Client: The target is the putative polyhydroxyalkanoic acid system protein from Atopomonas: MAIRIERDHALGLDEARNRAEQLAAKLAQKFDVRYRWEGNTLQFKRSGVDGKIDVAEHRIALFMSLGLMLAPLAGTIRGEIEKTLDQWLEE

My starting antibody Fv, numbered sequentially along each chain, is: VH: QVQLVQSGGGVVQPRRSLRLSCAASGFTFSDHSMHWVRQAPGKGLEWVAVIIRKGGDEYYADSVKGRFTVSRDNSKNTLYLQMNSLRAEDTSVYYCARSGIRYDPRTGRYIRDHTWGQGTLVTVSS VL: QPVLTQPPSASGSPGQRVTISCSGSSSNIGKTGINWYQQLPGTAPKLLIYSNKNRPSGVPDRFSGSKSGTSASLAISGLQSEDEAVYYCAARMLLDHIVYVFGGGTKLTVL

Backbone model:
Amino acid sequence: MAIRIERDHALGLDEARNRAEQLAAKLAQKFDVRYRWEGNTLQFKRSGVDGKIDVAEHRIALFMSLGLMLAPLAGTIRGEIEKTLDQWLEE
Amino acid sequence: QVQLVQSGGGVVQPRRSLRLSCAASGFTFSDHSMHWVRQAPGKGLEWVAVIIRKGGDEYYADSVKGRFTVSRDNSKNTLYLQMNSLRAEDTSVYYCARSGIRYDPRTGRYIRDHTWGQGTLVTVSS
Amino acid sequence: QPVLTQPPSASGSPGQRVTISCSGSSSNIGKTGINWYQQLPGTAPKLLIYSNKNRPSGVPDRFSGSKSGTSASLAISGLQSEDEAVYYCAARMLLDHIVYVFGGGTKLTVL
């Protein structure tokens, strides 16, 4: 099961990286997963989850691949990420 | 072009209710998060509430939580603030505000674009 | 105690540069971007700076913003009489839910 979400933004790269890391920390706490930066991409990896957040000057793109154990939760996970990203666009 | 026109203000007694309206035009209403911000006479700005675009989640300042409800009717392009259990400290000019981004073809960049209504006075007085 | 602290007033003469400070904490300015709003007398506020340093369309480049640690600054160069207004900084308080706060405002007088 794959989750793909993209959003345009006006934050600029530095602030978008800051917000992306805060989203990643929230997800890490909720799903007990670790994350790290590779350039402008946050990487997530744990058994059953493979994901990334690509951060650019005017766009953020999130991809997550969910294994069988988490696939039934894909809709809930997608909804929560979309809610958080839409909150990011509020300032 | 983009306009937010407010109505519903006035004088009201404490512990009563009042509903403010903010009519939108010149943009796709459902694509934008909408805020309420208030300003007591002679005082600074205080954020009150937001209703987020798309999913419609609502968030409130602690000072109004449990008493105020923000809502929207996309078919009427109208934002509302239901104010219950009003107190003297709620006396303020209330502004609605649109937040969001737009593409600027001149620069090829997305920019933040905010629009505010004209404000409406609510006076809570015995 | 206000969450975001601004000086209550500032002043300058036409053509001068003025700065307005905004002090917060690691839980707001340290974690989120800061906006600046201009409120001319008798009018609604207007977004002046967003995400620390970005200008909306129609805001001249003599307005600039910066952030360092838990403090932010709005700078106005080439001061003009129409810049006389109240200036507010604003930020989000927490990222696990949305709470927005304004500073107390700084009244700028052009001498």
């Amino acid at each position: 099961m794959a989750i793909r979400i993209e959003r345009d933004h006006a934050l600029g790269l530095d602030e978008a990286r800051n917000r992306a890391e805060q989203l990643a920390a929230k997800l890490a706490q909720k799903f007990d997963v670790r994350y790290r930066w590779e350039g402008n991409t946050l990487q997530f990896k744990r058994s059953g989850v493979d994901g990334k957040i690509d951060v650019a000057e005017h766009r953020i793109a999130l991809f997550m691949s969910l294994g069988l154990m988490l696939a039934p939760l894909a809709g809930t996970i997608r909804g929560e990420i979309e809610k958080t990203l839409d909150q990011w666009l509020e300032e | 072009q983009v306009q937010l026109v407010q109505s519903g203000g006035g004088v009201v007694q404490p512990r009563r209710s009042l509903r403010l309206s903010c009519a939108a035009s010149g943009f796709t209403f459902s694509d934008h998060s909408m805020h309420w911000v208030r300003q007591a006479p002679g005082k600074g700005l205080e954020w009150v509430a937001v209703i987020i675009r798309k999913g419609g989640d609502e968030y409130y300042a602690d000072s109004v939580k449990g008493r105020f409800t923000v809502s929207r009717d996309n078919s009427k392009n109208t934002l509302y603030l239901q104010m219950n259990s009003l107190r003297a400290e709620d006396t303020s000019v209330y502004y609605c505000a649109r937040s969001g981004i737009r593409y600027d073809p001149r620069t090829g960049r997305y920019i933040r674009d905010h629009t505010w209504g004209q404000g409406t006075l609510v006076t809570v007085s015995s | 105690q206000p969450v975001l602290t601004q000086p209550p007033s500032a002043s300058g003469s036409p053509g001068q540069r003025v700065t307005i400070s905004c002090s917060g904490s690691s839980s707001n300015i340290g974690k989120t971007g800061i906006n600046w709003y201009q409120q001319l007398p008798g009018t609604a506020p207007k977004l002046l700076i967003y995400s620390n340093k970005n200008r909306p369309s129609g805001v001249p480049d003599r307005f600039s913003g910066s952030k360092s640690g838990t403090s932010a600054s709005l700078a106005i160069s080439g001061l003009q009489s129409e810049d006389e207004a109240v200036y507010y900084c604003a930020a989000r308080m927490l990222l696990d839910h949305i709470v927005y706060v304004f500073g107390g405002g700084t009244k700028l007088t052009v001498l």

Consultant: Every structure and outcome here is a computed prediction, not a laboratory measurement.

Client: Heavy Arg53 forms a salt bridge with target Asp86 near the like-charged Arg7, and heavy Ile101 packs on target Asp8, His9 and Ala10. Do you estimate that heavy R53E/I101R strengthens, weakens or preserves binding?

Consultant: Weakens it greatly, by this estimate, and no reliable pose emerges. Glutamate may repel target Asp86, or arginine may fit poorly where isoleucine sits.

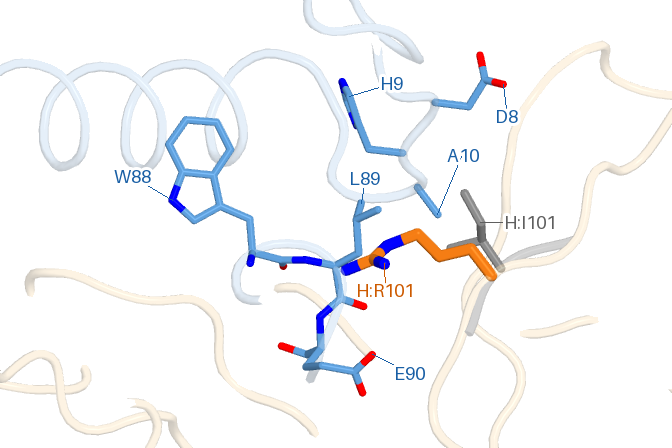
Heavy I101R laid onto the earlier pose near target Asp8, His9 and Ala10, with the old side chain gray, the new one orange and target residues blue. Here and below, any dashes link polar atoms that lie close in one sampled model; the text follows the consensus of the predictions, so the two can differ.

Client: Heavy Ser99 hydrogen-bonds to target Glu90, and light Arg92 to the backbone of target Gln87. Is heavy S99P/light R92L a good or bad idea?

Consultant: Bad idea; predicted binding drops sharply, leaving no trustworthy pose. Proline lacks serine's hydroxyl and constrains the backbone, which could explain it, though leucine may contribute.

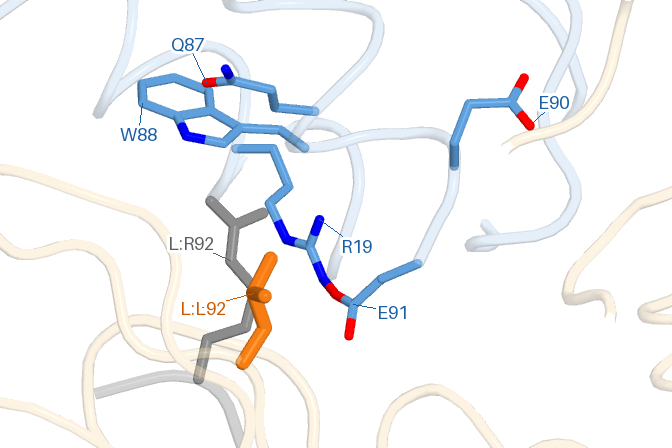
Light R92L near target Gln87, Trp88 and Glu90.

Client: Heavy Tyr110 hydrogen-bonds to target Asp8 and packs on Asp8 and His58. Light Asn54 bonds to the target's Leu11 backbone. Would I regret ordering heavy Y110M/light N54Y?

Consultant: No, predicted binding improves greatly, making this the running best. Heavy Met110 packs on target Asp8, Ala10 and His58, and bonds to His58 through its backbone. Light Tyr54 covers target Gly12 and hydrogen-bonds to Glu57. A flexible side chain and a flat ring may fit these target loops more closely, but their shares are unclear.

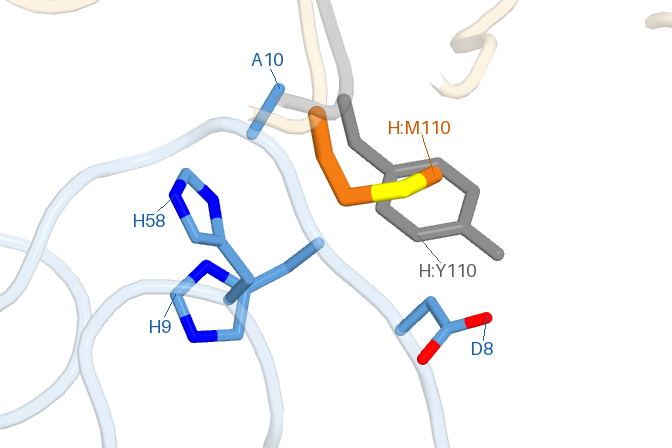
Heavy Y110M near target Asp8, Ala10 and His58.

Client: Light Lys31 bonds through its backbone to target Asn18 and Gln22, while light Tyr100 now only grazes target Glu90 and Glu91. Would light K31R/Y100F tighten or loosen the grip?

Consultant: Neither, the prediction suggests, so the running best stays. Light Arg31 keeps the bond to target Gln22, and light Phe100 packs on both glutamates. Both substitutions are conservative, and a nonpolar ring probably offers acidic residues little.

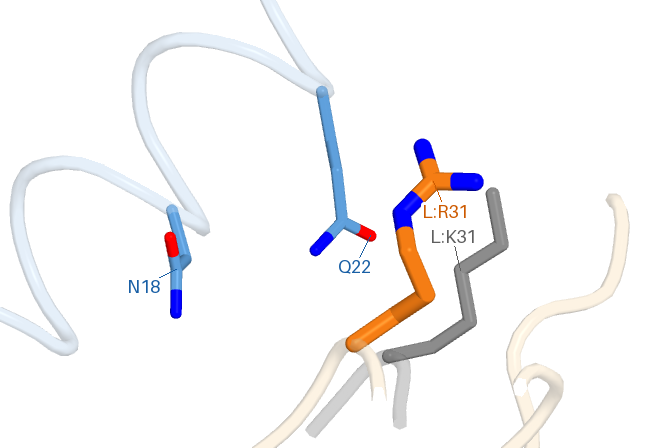
Light K31R near target Asn18 and Gln22.

Client: Light Tyr50, in the framework, packs on target Ala10. Light Ser51 touches target Leu11 and bonds to its backbone. Does light Y50F/S51R leave binding better or worse than the running best?

Consultant: Far worse, as modelled. Light Phe50 still meets target Ala10 and light Arg51 packs on Ala10 and Leu11, but the Leu11 hydrogen bond goes, as does light Asn52's bond to target Glu15. Arginine may be too bulky here, though the missing tyrosine hydroxyl could also matter.

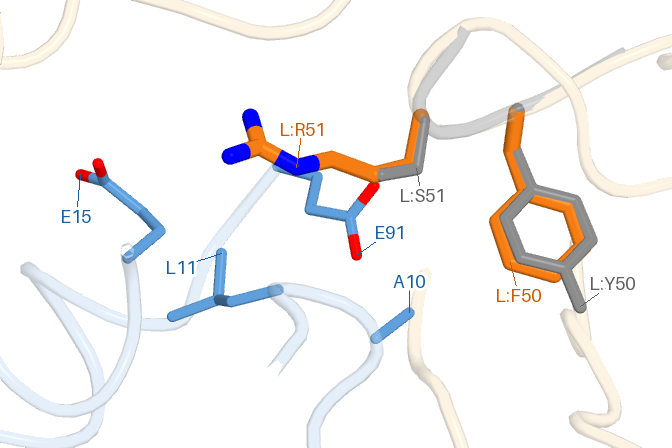
Light S51R/Y50F near target Ala10, Leu11 and Glu15, with the old binder laid onto the new pose.

Client: Take light Lys31 again, bonded to target Asn18 and Gln22, and light Tyr100, skimming target Glu90 and Glu91. Does light K31N/Y100K leave binding intact?

Consultant: Yes, and it is predicted to improve it, so this becomes the running best. Light Asn31 keeps the backbone bond to target Gln22, and light Lys100 bonds to the target's Glu91 backbone. A positive charge plausibly suits this acidic end of the target, although neither substitution appears alone.

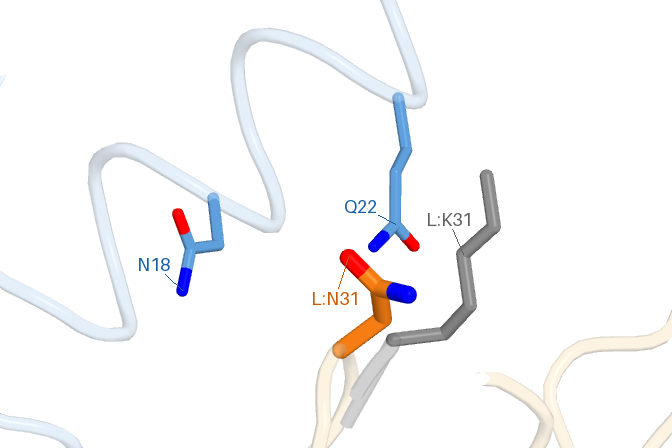
Light K31N near target Asn18 and Gln22.

Client: Heavy Ile111 brushes target Ala10, and light Thr32 makes a backbone hydrogen bond with target Arg19. What is your estimate for heavy I111E/light T32N?

Consultant: It preserves binding, by this estimate, and isn't carried forward. Heavy Glu111 stays marginal, and light Asn32 only skims target Glu15, Arg19 and Gln22. Both positions may be fairly peripheral.

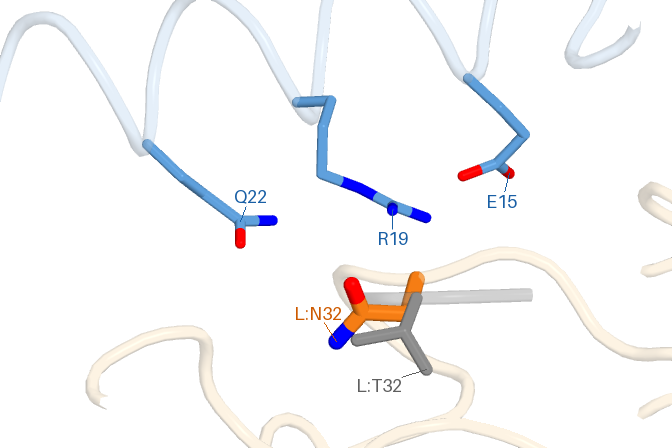
Light T32N near target Glu15, Arg19 and Gln22.

Client: Light Thr32 has that bond to target Arg19, while light Arg92 bonds to the target's Gln87 backbone and packs on Gln87 and Trp88. Light T32N/R92M: good idea or bad?

Consultant: Neither, really. Predicted binding holds steady, as does the running best. Light Asn32 bonds to target Arg19 and light Met92 packs on target Glu91, but heavy His35 loses its bond to target Glu90. Gains and losses may cancel.

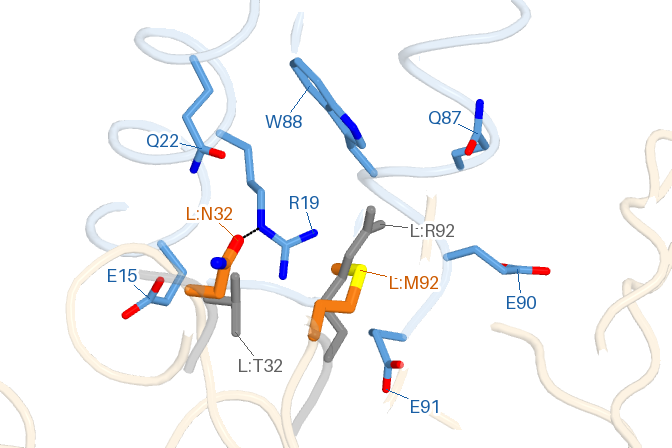
Light R92M/T32N near target Arg19, Gln87, Trp88 and Glu91.

Client: Heavy Met110 lies against target Asp8 and His58, with a backbone bond to His58. Light His97 hardly reaches target Gln87. Would I regret heavy M110Y/light H97Y?

Consultant: Probably; computed binding gets worse. Heavy Tyr110 regains its hydrogen bond to target Asp8 but lacks the one to His58. Light Tyr97 packs on target Arg19 and Trp88, while light Arg92 and Leu94 lose contact with Trp88. The new ring may displace useful neighbors, or the reversion may undo an earlier gain.

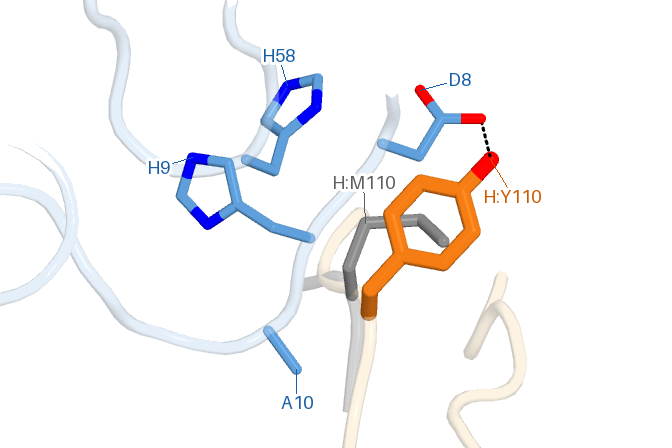
Heavy M110Y near target Asp8, Ala10 and His58.

Client: Light Tyr50 rests on target Ala10, and light Tyr54 on target Gly12. Would light Y50K/Y54F tighten or loosen the grip?

Consultant: Loosen it severely, in the prediction, with no dependable pose. Phenylalanine preserves the ring, so I suspect the lysine, which brings a charge to a nonpolar contact.

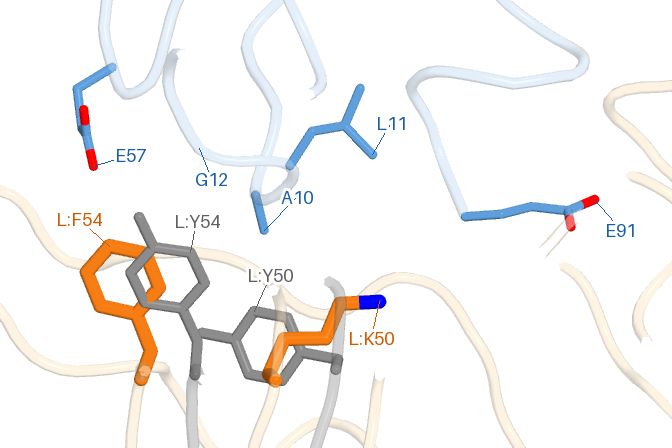
Light Y54F/Y50K near target Ala10, Leu11 and Gly12.

Client: Light Tyr50 packs on target Ala10, and light Asn52 hydrogen-bonds to target Glu15. Is light Y50F/N52R better or worse than the running best?

Consultant: Far worse, by prediction, and the pose is too uncertain to read. Arginine might seem to suit a glutamate, but may not fit. Both candidates with light Y50F also add an arginine nearby, so the cause stays ambiguous.

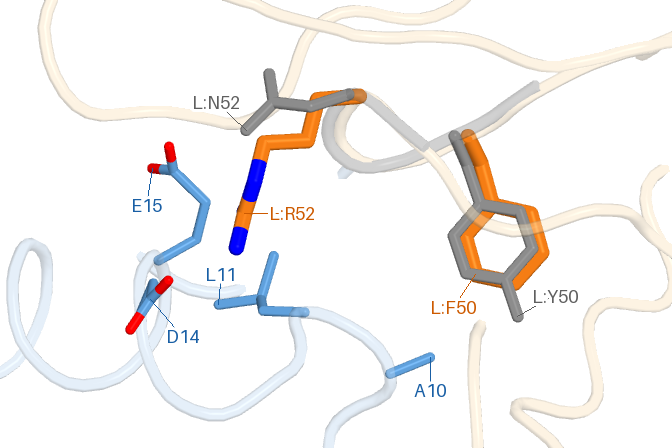
Light N52R/Y50F laid onto the earlier pose near target Ala10, Asp14 and Glu15.

Client: Light Tyr54 covers target Gly12, and light Arg92 touches target Gln87 and Trp88. Does light Y54F/R92Q leave binding intact?

Consultant: Yes, essentially untouched in the model, so the running best stays. Light Phe54 still covers target Gly12, and light Gln92 keeps the bond to the target's Gln87 backbone. Neither the hydroxyl nor the charge seems essential, which points further toward light Y50K in the earlier pairing.

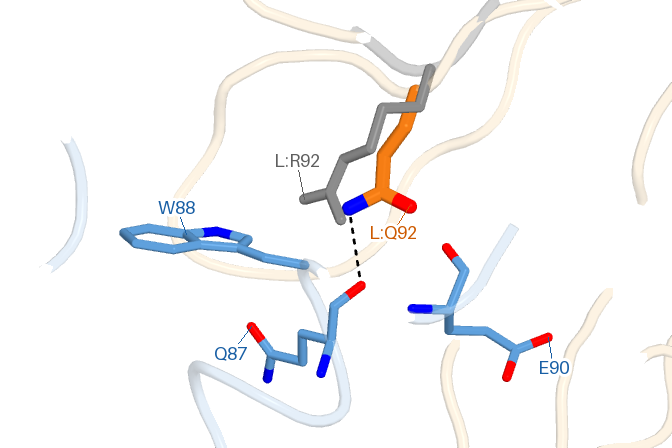
Light R92Q near target Gln87, Trp88 and Glu90.

Client: Heavy His114 grazes target Glu91, and light Arg92 packs on target Gln87 and Trp88, bonding to the Gln87 backbone. How do you estimate heavy H114Q/light R92M affects binding?

Consultant: Strengthens it, by this estimate, giving a new running best. Light Met92 packs on target Trp88 and Glu91, and heavy Arg112 gains a bond to the target's Glu90 backbone. Heavy Gln114 remains marginal. Methionine plausibly suits the tryptophan, but it brings no gain alongside light T32N, so the credit belongs to the pair.

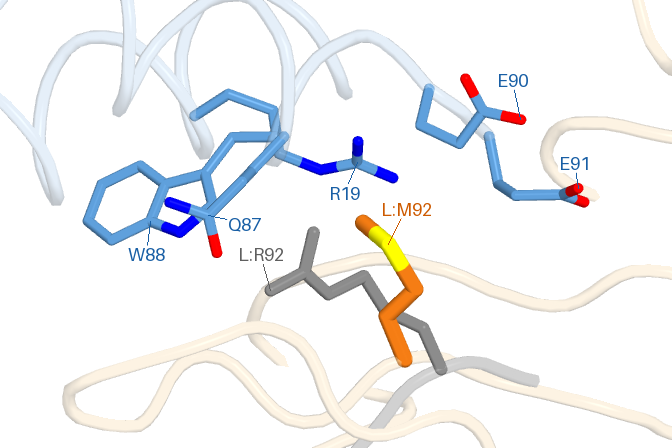
Light R92M near target Gln87, Trp88 and Glu91.

Client: Light Thr32 packs on target Arg19 and bonds to it through the backbone. Light Asp96 has no lasting target contact. Is light T32N/D96P a good or bad idea?

Consultant: Bad idea; predicted binding drops. Light Asn32 loses target Arg19, light Pro96 makes no steady contact, and light Met92 leaves target Trp88. Earlier candidates tolerate light T32N, so the cost may depend on this combination.

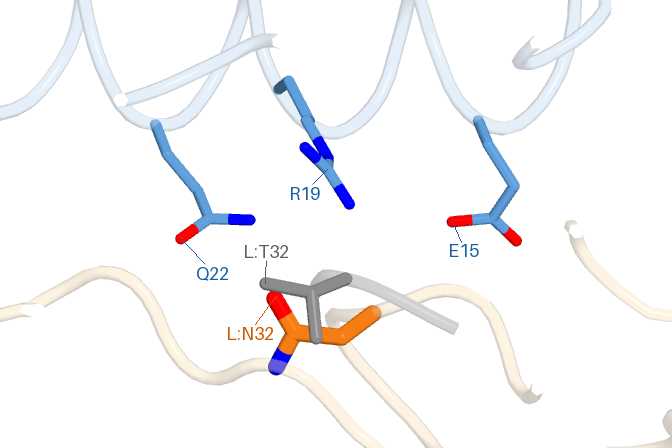
Light T32N near target Glu15, Arg19 and Gln22.

Client: With light Tyr50 on target Ala10 and light Asp96 making no steady contact, would I regret light Y50T/D96P?

Consultant: Not really; predicted binding is about unchanged, and the running best stands. Light Thr50 hydrogen-bonds to target Glu91, perhaps offsetting the lost packing, while light Pro96 again has no stable partner. Apparently neither a ring at light 50 nor aspartate at light 96 is required.

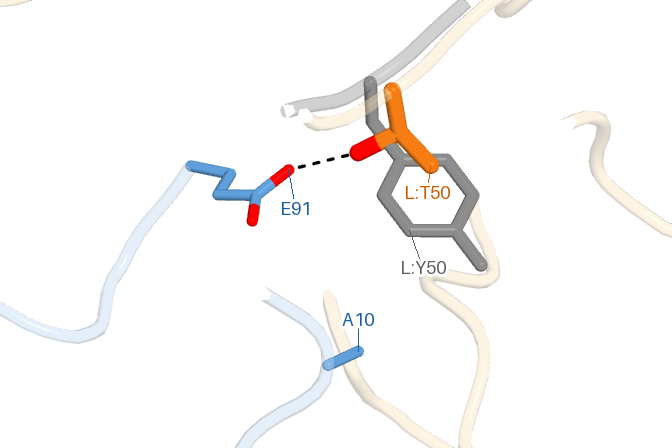
Light Y50T near target Ala10 and Glu91.

Client: Heavy Met110 packs on target Asp8, Ala10 and His58. Light Asn31 now only skims target Glu15, Asn18, Arg19 and Gln22. Would heavy M110P/light N31K tighten or loosen the grip?

Consultant: Neither, likely, going by the prediction, so it isn't kept. Heavy Pro110 packs on target Asp8, His9 and His58, and light Lys31 on target Gln22. Heavy Tyr103 also gains a bond to target Asp8. Proline seems able to supply comparable nonpolar packing.

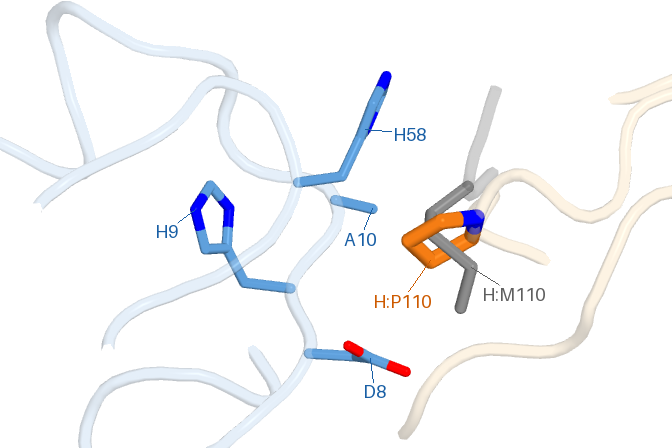
Heavy M110P near target Asp8, His9 and His58.

Client: Heavy His35 hydrogen-bonds to target Glu90. Light Ile98 packs on target Gln87 and Glu90, with a backbone bond to Gln87. Is heavy H35A/light I98K better or worse than the running best?

Consultant: Worse, as computed. Heavy Ala35 has no steady contact, light Lys98 scarcely reaches target Gln87, and light Met92 and Leu94 lose target Trp88. Stripping partners from target Glu90 probably loosens this whole patch.

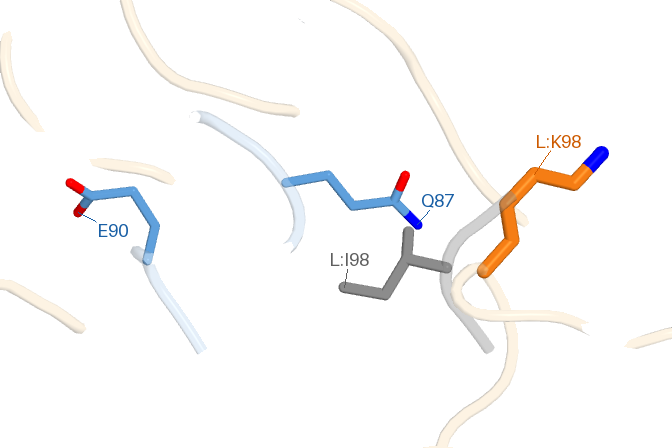
Light I98K near target Gln87 and Glu90.

Client: Which candidate is best overall?

Consultant: The one carrying heavy Y110M/H114Q and light K31N/N54Y/R92M/Y100K, predicted to bind far better than the start: VH: QVQLVQSGGGVVQPRRSLRLSCAASGFTFSDHSMHWVRQAPGKGLEWVAVIIRKGGDEYYADSVKGRFTVSRDNSKNTLYLQMNSLRAEDTSVYYCARSGIRYDPRTGRMIRDQTWGQGTLVTVSS VL: QPVLTQPPSASGSPGQRVTISCSGSSSNIGNTGINWYQQLPGTAPKLLIYSNKYRPSGVPDRFSGSKSGTSASLAISGLQSEDEAVYYCAAMMLLDHIVKVFGGGTKLTVL

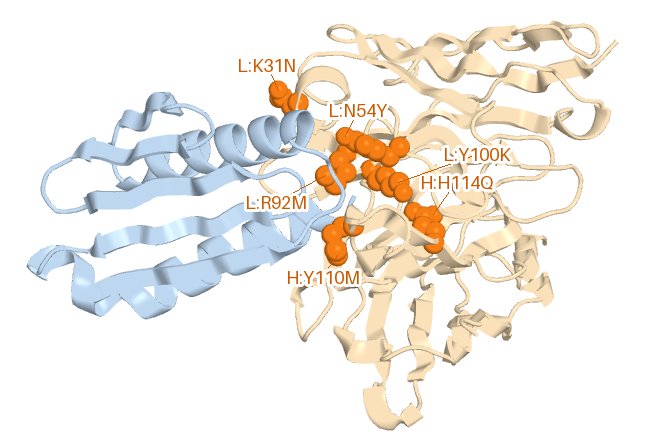
The whole final complex, with the target pale blue, the binder pale orange and side chains that differ from the start as orange spheres.

Client: What does this target want from a binder?

Consultant: The predictions favor polar and positive partners for its acidic end. Heavy Ser33 and His35 hydrogen-bond to target Glu90, while light Lys100 and heavy Arg53 form salt bridges with target Glu91 and Asp86, respectively. Nearby, nonpolar light Met92, Leu94 and Ile98 cover target Gln87 and Trp88.

Along the target loop from Asp8 to Gly12, they favor uncharged packing: isoleucine at heavy 101, methionine or proline at heavy 110, and an aromatic ring at light 54. Small polar light Ser51 and Asn52 bond to target Leu11 and Glu15, and light 50 accepts hydroxyl-bearing tyrosine or threonine.

They disfavor candidates that put long positive side chains at light 50 to 52 or heavy 101, reverse heavy Arg53's charge, or remove heavy His35 or Ser99 beside target Glu90. Every substitution comes paired with another, so these single-position preferences remain inferences.